Target, a single-strand DNA-binding protein from Actinopolymorpha: MTDSDAQKPPVSCPAHRNEVTLVGRVSAPATRRELPSGSAVVSLRLVVQRDPKTLPPRSAVVDTIECASWSAECHAEMERWSSGDIVEVVGALRRRFRRGESGPISRYEVEAARARLLVAKEAVSAGRTSA

Starting antibody Fv: VH: EVQLVESGGGLVKPGGSLRLSCAASGFTLSLDFMSWVRQTPEKRLEWVATILTLFGLTYFPDSVQGRFTISRDNAKNSLYLQMNSLRAEDTAVYYCARHPLSFFSLGSPSWGQGTTVTVSS VL: DIVMTQTPLSLSVTPGQPASISCKSSQSRLFRGYVTYYNWYLQKPGQSPQLLIYLESNRASGVPDRFSGSGSGTDFTLKISRVEAEDVGVYYCLQWNPTSQTFGGGTKVEIK

Backbone model:
């Protein structure tokens, strides 16, 4: 048997992949919560419109997505956002567990790694709806 | 490959109308931020119209407000500029342009080859 | 009511030498701590404009690293560290946000 198999260059395995990109409307200004560790999380909800071409009848037309960030750069950006702003968030889908009355409950959120204002609410209001 | 192709330009008398088309390929218009920009005979670039296609919101400079409208047809992946009450100063090459603001569009902007509009008696 | 002043109007450069183009806006479109964005475009002879620099200093795909953009507020600069023959054309700056866009008057760059 060839011992060179043990000495082959390591094959680089692809990292696991978890990437979410959202474009949507800020529903309410971000909230900040400080944890006992001294870390802070900034959270908000984005309203994301579903593609009208693929909607079944009687279906919801939007999704409301929880977004949170732990990074100082995203905190500063997200805390500048107002209700009605159109923004872009790139991050990862995270499952969070919280203690409920009957045991742990889980919720999903997008943990933002990058965040950007696309259209301020004032510009949204100044725009005209196309036919 | 991102590609934009404008059409519909021509010669028109003052007060007339034209409709310009922009056919897009290599990306989905409904997820993008699109504009019409014109280049005058003096080689100045002037913004004419913007559409935030995801929400259908449109914006215009005062010089064309009320005379021009912008719309899209997502099934044809196409953008339209309706120009009414044309004036001599609207004479230009009209470009359809994709703007790099969204993380989706960074580094892949494109302008079409343009379509010529001439407004003269 | 924004005026973009682009200088110089023309520039004749020996190949291999640096070039610098400046744009100054009559006012910032600052909003809630955001600076409006600016881009740089090159229109080569007989072609449509093509993007060089977006959002202040980011090079567009395929743009050589000899091109760099910088600036803040109302002043923007495009630098070419070593001009090559393929860089000839008219350069335009743009200051913009979603509701309005203003272009500079252009700078013609030629090779000597």
């Amino acid at each position: 048997m060839t011992d060179s198999d043990a000495q082959k260059p390591p094959v680089s395995c692809p990292a696991h992949r978890n990437e979410v990109t959202l474009v949507g409307r800020v529903s309410a200004p971000a909230t900040r919560r400080e944890l006992p560790s001294g870390s802070a999380v900034v959270s908000l909800r984005l309203v994301v419109q579903r593609d009208p071409k693929t909607l079944p009848p009687r279906s919801a037309v939007v999704d409301t997505i929880e977004c949170a960030s732990w990074s100082a750069e995203c905190h500063a950006e997200m805390e500048r956002w107002s209700s009605g702003d159109i923004v872009e968030v790139v991050g990862a889908l995270r499952r969070r567990f919280r203690r409920g009355e009957s045991g742990p409950i889980s919720r999903y959120e997008v943990e933002a790694a990058r965040a950007r204002l696309l259209v301020a609410k004032e510009a949204v209001s100044a725009g005209r709806t196309s036919a | 490959e991102v590609q934009l192709v404008e059409s519909g330009g021509g010669l028109v008398k003052p007060g007339g109308s034209l409709r310009l088309s922009c056919a897009a390929s290599g990306f989905t218009l409904s997820l993008d931020f699109m504009s019409w920009v014109r280049q005058t005979p003096e080689k100045r670039l002037e913004w004419v119209a913007t559409i935030l296609t995801l929400f259908g919101l449109t914006y215009f400079p005062d010089s064309v407000q009320g005379r021009f409208t912008i719309s899209r047809d997502n099934a044809k992946n196409s953008l339209y500029l309706q120009m009414n009450s044309l004036r001599a100063e609207d004479t230009a090459v009209y470009y359809c342009a994709r703007h790099p603001l969204s993380f989706f569009s960074l580094g892949s902007p494109s302008w079409g080859q343009g379509t010529t509009v001439t407004v003269s008696s | 009511d924004i005026v973009m002043t682009q200088t110089p109007l023309s520039l004749s450069v020996t190949p291999g030498q640096p070039a610098s183009i400046s744009c100054k806006s009559s006012q910032s479109r600052l909003f809630r701590g955001y600076v409006t964005y600016y881009n740089w475009y090159l229109q080569k002879p007989g072609q449509s404009p093509q993007l060089l620099i977006y959002l202040e200093s980011n090079r567009a795909s395929g743009v050589p690293d000899r091109f760099s953009g910088s600036g803040s507020g109302t002043d923007f600069t495009l630098k070419i560290s070593r001009v090559e023959a393929e860089d000839v054309g008219v350069y335009y700056c743009l200051q913009w946000n979603p509701t309005s866009q203003t272009f500079g008057g252009g700078t013609k760059v030629e090779i000597k």

The site spans a strand surface carrying V23, I86, E88 and R116 to V119, a helix from K121 to A126, and a tail running through S130. The heavy chain (HC) initially covers the strands and tail, while the light chain (LC) sits near D85 and E122. Numbering is sequential along each chain, and residues without HC or LC are the target's. All structures and binding effects here are computed predictions, not experimental findings.

## Round 1

The variant with HC L to F at position 54, HC T to N at 58 and LC Y to F at 37 is predicted to behave as a compromised binder. HC F54 trades V23 for Q49. HC N58 keeps the backbone pairing with R128 but loses threonine's additional hydrogen bond there and its contact with S130, which may loosen the tail. The starting design stays.

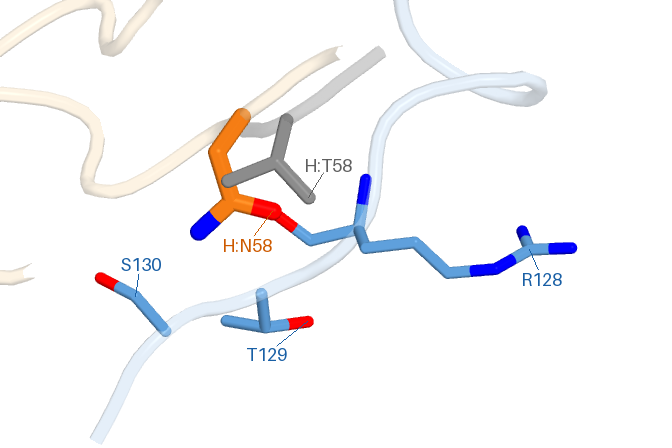
HC T to N at 58 beside R128 to S130, with the old side chain gray, the new orange and the target blue. Here and below, any dashes link polar atoms that lie close in one sampled model; the discussion ignores those that don't recur across predictions.

## Round 2

With HC L to Y at position 52, HC L to I at 57 and LC L to H at 55 in place, modelled engagement is far worse than at the start. The original leucines meet V119 (HC L52), V124 and G127 (HC L57) and, faintly, R116 (LC L55). These mostly nonpolar contacts may be sensitive to shape, but the variant cannot be placed reliably enough to tell.

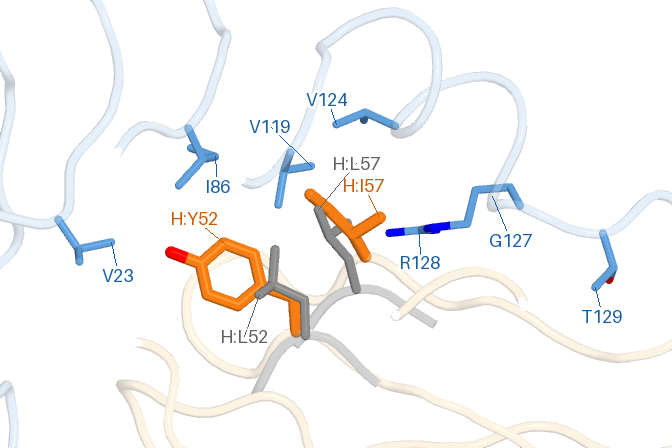
HC L to Y at 52 and L to I at 57, near V119, V124 and G127.

## Round 3

Next come HC F to L at position 55, HC L to T at 57 and LC R to V at 32: predicted binding deteriorates sharply versus the start. HC F55 and HC L57 supply hydrophobic contact with I86 and V124, and valine cannot reproduce the salt bridges from LC R32 to D85 and E122. The new pose is too uncertain to assign blame.

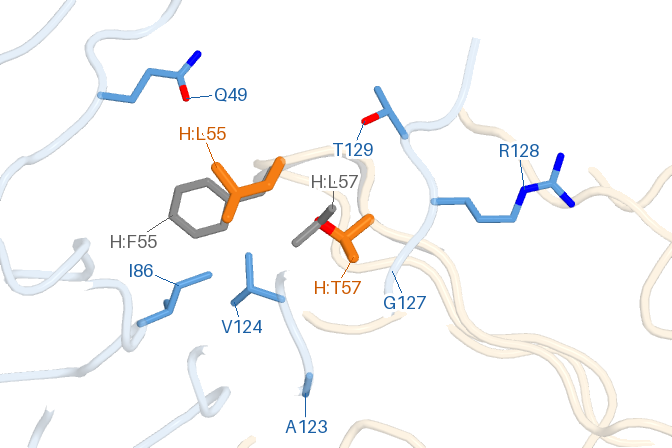
HC F to L at 55 and L to T at 57, superposed near I86 and V124.

## Round 4

For LC F to I at position 31, LC R to K at 32 and LC T to S at 99, the computed outcome is a large loss against the start. The changes look conservative, but they remove the ring against A120 and E122, the guanidinium at D85 and E122, and a methyl from the residue touching A123. No dependable pose emerges to show which matters.

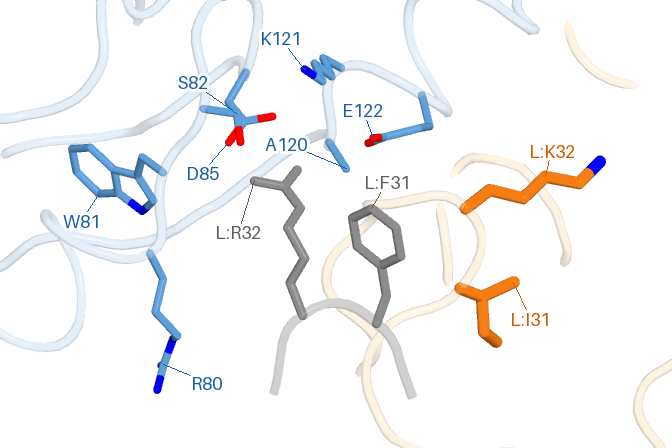
LC F to I at 31 and R to K at 32, superposed near D85, A120 and E122.

## Round 5

Together, HC L to N at position 31, LC G to R at 33 and LC Y to Q at 34 boost predicted binding over the start. LC R33 forms salt bridges with D85 and E122 and rests on A120, where glycine had no lasting contact. LC Q34 gives up tyrosine's contacts with E77, R80, W81 and L117 to hydrogen-bond with the backbone of L118 and A120 and touch V119. HC N31 only grazes V23. The LC pair is the likelier cause, though neither is tested alone. All three changes carry forward.

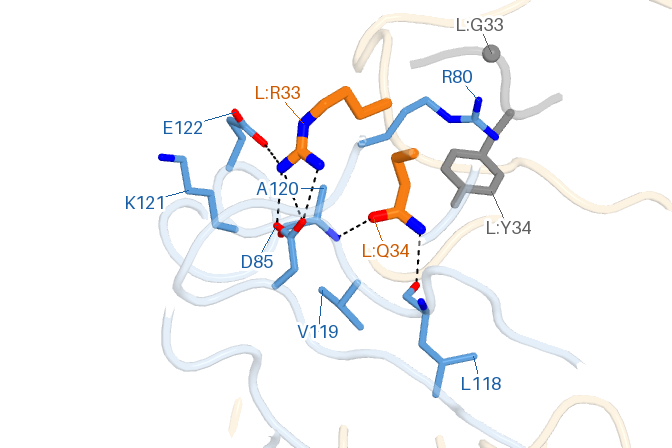
LC G to R at 33 and Y to Q at 34, superposed near D85, L118, A120 and E122.

## Round 6

Versus the best design so far, the variant with HC G to I at position 56, HC F to G at 104 and LC Y to F at 37 is probably the weaker binder. HC I56 keeps the backbone bond to S130. However, HC G104 loses the ring against V90 and R114, and LC F37 lacks the hydroxyl that now bonds to R116. Either loss could contribute.

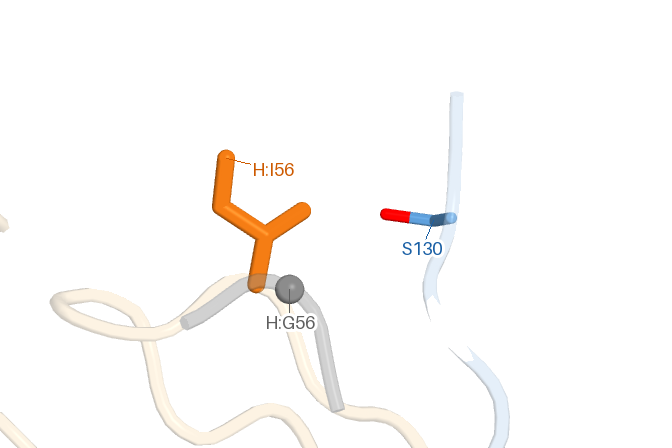
HC G to I at 56 beside S130.

## Round 7

The variant with HC L to I at position 54, HC T to V at 58 and HC Y to R at 59 behaves in the model as a poorer binder than the round 5 design. HC V58 loses the hydrogen bonds to R128. HC R59 still bonds to the A123 backbone but lacks the ring's packing against A123 and A126. Closer contact between HC I54 and Q49 apparently does not compensate.

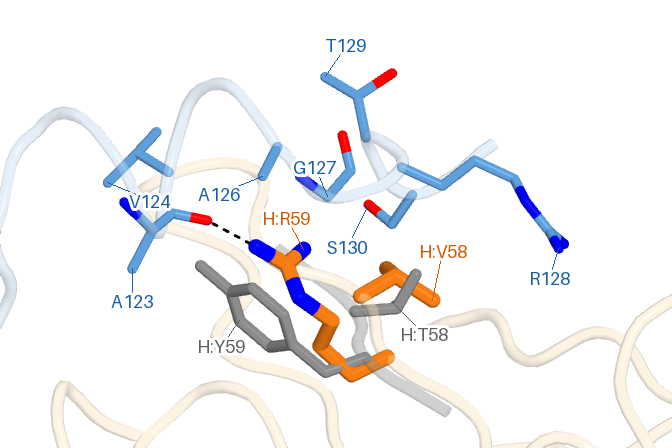
HC T to V at 58 and Y to R at 59, along A123 to S130.

## Round 8

With HC S to P at position 108, LC E to I at 56 and LC N to K at 58 in place, the target is predicted to be engaged better than by the round 5 design. None of these positions holds a steady target contact before or after. Elsewhere, HC F55 gains G24, HC Y59 bonds to the V124 backbone and HC N74 reaches K53, while CDR-H3 loses its hydrogen bonds to E88. Proline might restrain that loop, but the contacts do not explain the gain. All three changes are kept.

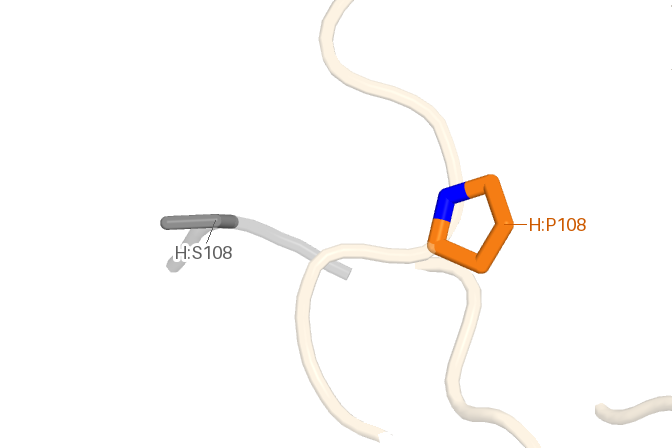
HC S to P at 108, superposed, with no target residue close enough to draw.

## Round 9

Here the changes are HC I to V at position 51, HC F to I at 104 and LC Q to D at 34: computed binding deteriorates versus the round 8 design. The shorter aspartate, which cannot donate hydrogen bonds as an amide does, loses those to L118 and A120. HC I104 only skims R116 and L118, where phenylalanine now sits firmly. HC position 51 stays peripheral.

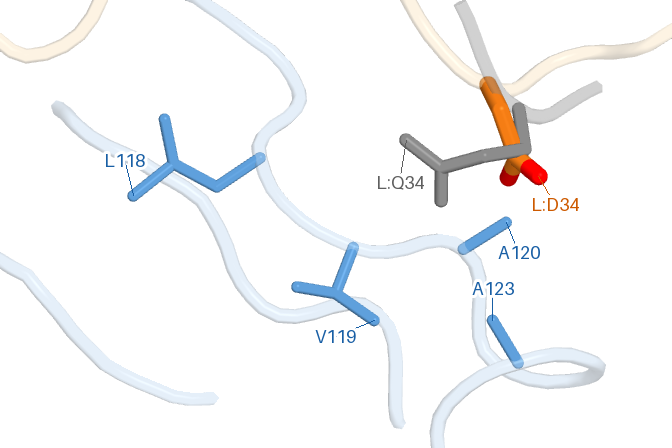
LC Q to D at 34 beside L118, V119 and A120.

## Round 10

The predicted outcome for HC L to I at position 52, HC G to D at 56 and LC F to A at 31 is a loss against the best design so far. HC I52 nearly loses V119, and LC A31 leaves E122 and A123. HC D56 keeps the backbone pairing with S130 and adds side-chain contact, so lost packing seems the likelier cost.

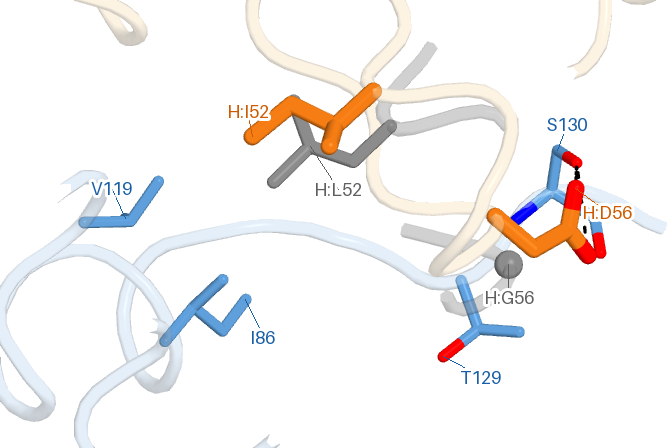
HC L to I at 52 and G to D at 56, near V119 and S130.

## Round 11

In this binder, HC G to Y at position 56, HC T to Y at 58 and HC Y to S at 59 greatly reduce expected binding. The hydrogen bonds these positions made to S130, R128, A123 and V124 all disappear, and the pose shifts. HC Y58 still touches S130, but HC S59 is probably too small to cover the end of the helix.

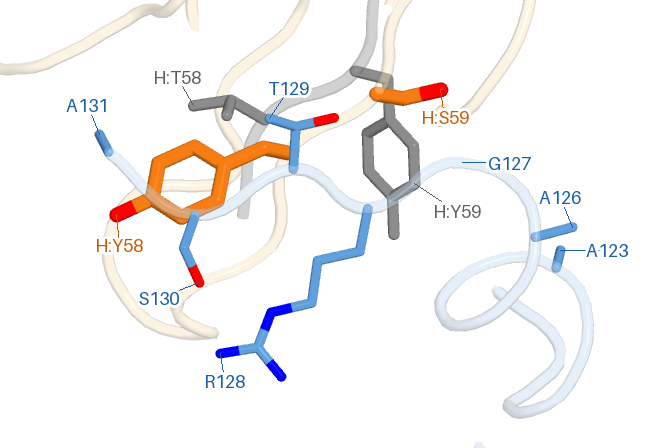
HC T to Y at 58 and Y to S at 59, along A123 to A131.

## Round 12

Versus the round 8 design, the variant with HC G to I at position 56, HC S to T at 105 and LC R to E at 33 is probably a much weaker binder. LC E33 loses the salt bridges to D85 and E122 and lies against R80, as charge repulsion would suggest. LC R32 takes over those bridges, but the pose moves and HC F55 loses G24 and R25. HC I56 retains backbone pairing with S130, and HC T105 remains marginal.

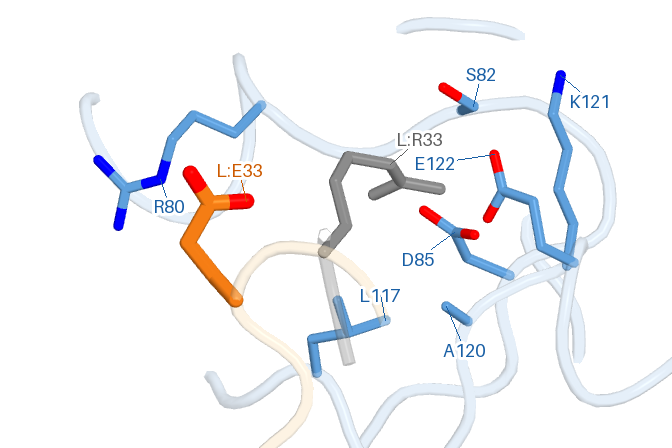
LC R to E at 33 among R80, D85 and E122.

## Round 13

The variant with LC L to A at position 30, LC F to A at 31 and LC Q to G at 34 is modelled as a badly compromised binder. LC position 30 has no stable contact either way. The other truncations remove the ring against E122 and A123 and the hydrogen bonds to L118 and A120, probably weakening CDR-L1's hold.

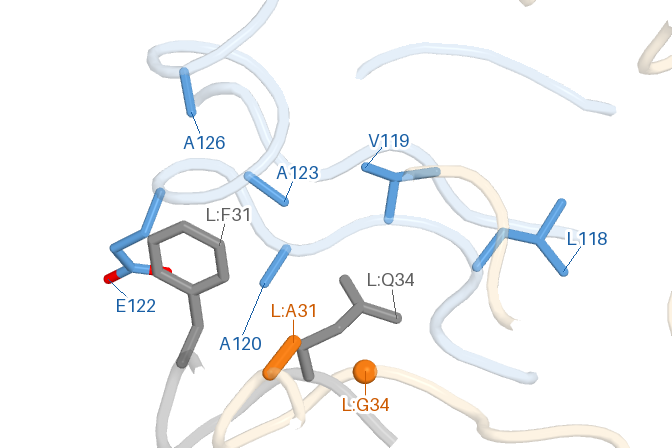
LC F to A at 31 and Q to G at 34, near L118 to A123.

## Round 14

With HC L to M at position 52, HC L to R at 54 and HC Y to I at 59 in place, predicted engagement is far worse than for the best design so far. HC M52 moves from V119 to I86, HC R54 makes only glancing contacts, and HC I59 loses the helix. In the shifted pose, the unchanged HC G56 and HC T58 also lose backbone pairing with the tail, suggesting that these contacts support one another.

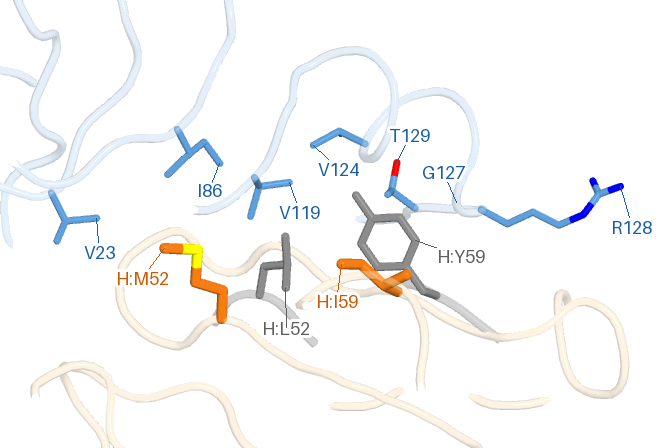
HC L to M at 52 and Y to I at 59, near I86, V119 and V124.

## Round 15

Now take HC L to S at position 54, LC F to T at 31 and LC Q to G at 34: modelled binding deteriorates greatly versus the round 8 design. HC L54 had little contact to lose. As in round 13, the packing on E122 and A123 and the bonds to L118 and A120 vanish, again implicating the LC pair. The pose also shifts.

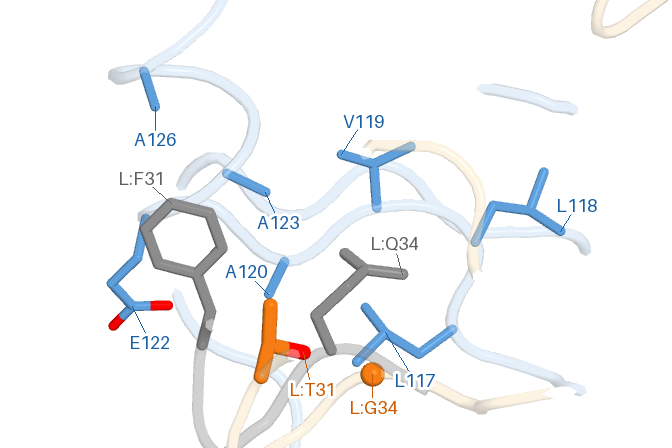
LC F to T at 31 and Q to G at 34, near L118 to A123.

## Round 16

For HC L to Y at position 52, HC F to R at 104 and LC Q to W at 34, the computed outcome is a large loss against the best design so far. HC Y52 keeps V119 and adds I86, but HC R104 leaves R116 and L118 for T21, perhaps repelled by R116. LC W34 touches A123 without glutamine's hydrogen bonds, and the binder settles differently.

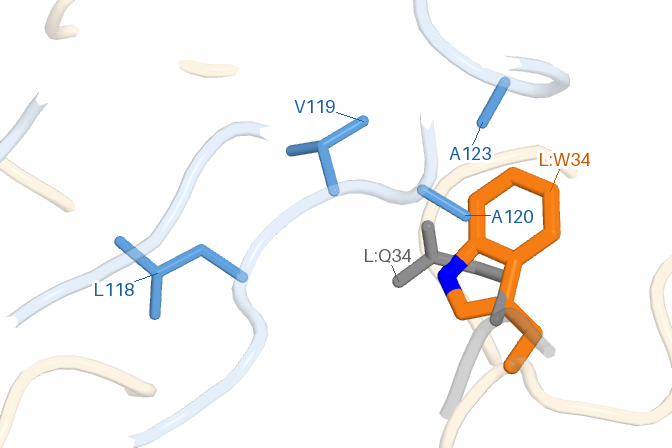
LC Q to W at 34 near L118, A120 and A123.

## What the target wants

The round 8 design is the best overall, predicted to bind far better than the start, with a moderately confident interface.

Final sequence: VH: EVQLVESGGGLVKPGGSLRLSCAASGFTLSNDFMSWVRQTPEKRLEWVATILTLFGLTYFPDSVQGRFTISRDNAKNSLYLQMNSLRAEDTAVYYCARHPLSFFSLGPPSWGQGTTVTVSS VL: DIVMTQTPLSLSVTPGQPASISCKSSQSRLFRRQVTYYNWYLQKPGQSPQLLIYLISKRASGVPDRFSGSGSGTDFTLKISRVEAEDVGVYYCLQWNPTSQTFGGGTKVEIK

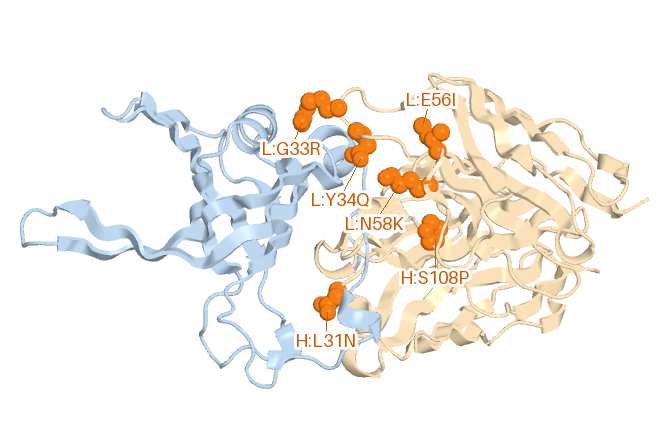
The final complex, target pale blue and binder pale orange, with side chains that differ from the start as orange spheres.

Because changes always come in threes, individual preferences are inferences. In CDR-L1, the predictions favor arginine at LC 33 for the acidic D85 and E122, glutamine at LC 34 for the backbone of L118 and A120, and phenylalanine at LC 31 against E122 and A123.

Across the strands they favor hydrophobic cover: HC L52 on V119, HC F55 over V23 to R25 and I86, and HC F104 on R116 and L118. Along the helix and tail, they favor HC L57 on V124, the ring and hydroxyl of HC Y59, and compact HC G56 and HC T58 pairing with S130 and R128. They also favor keeping HC P108, LC I56 and LC K58 as a set, for reasons that remain unclear.

The predictions argue against acids at LC 33 or 34, replacing the rings at LC 31, HC 59 or HC 104, and crowding the tail with bulky side chains.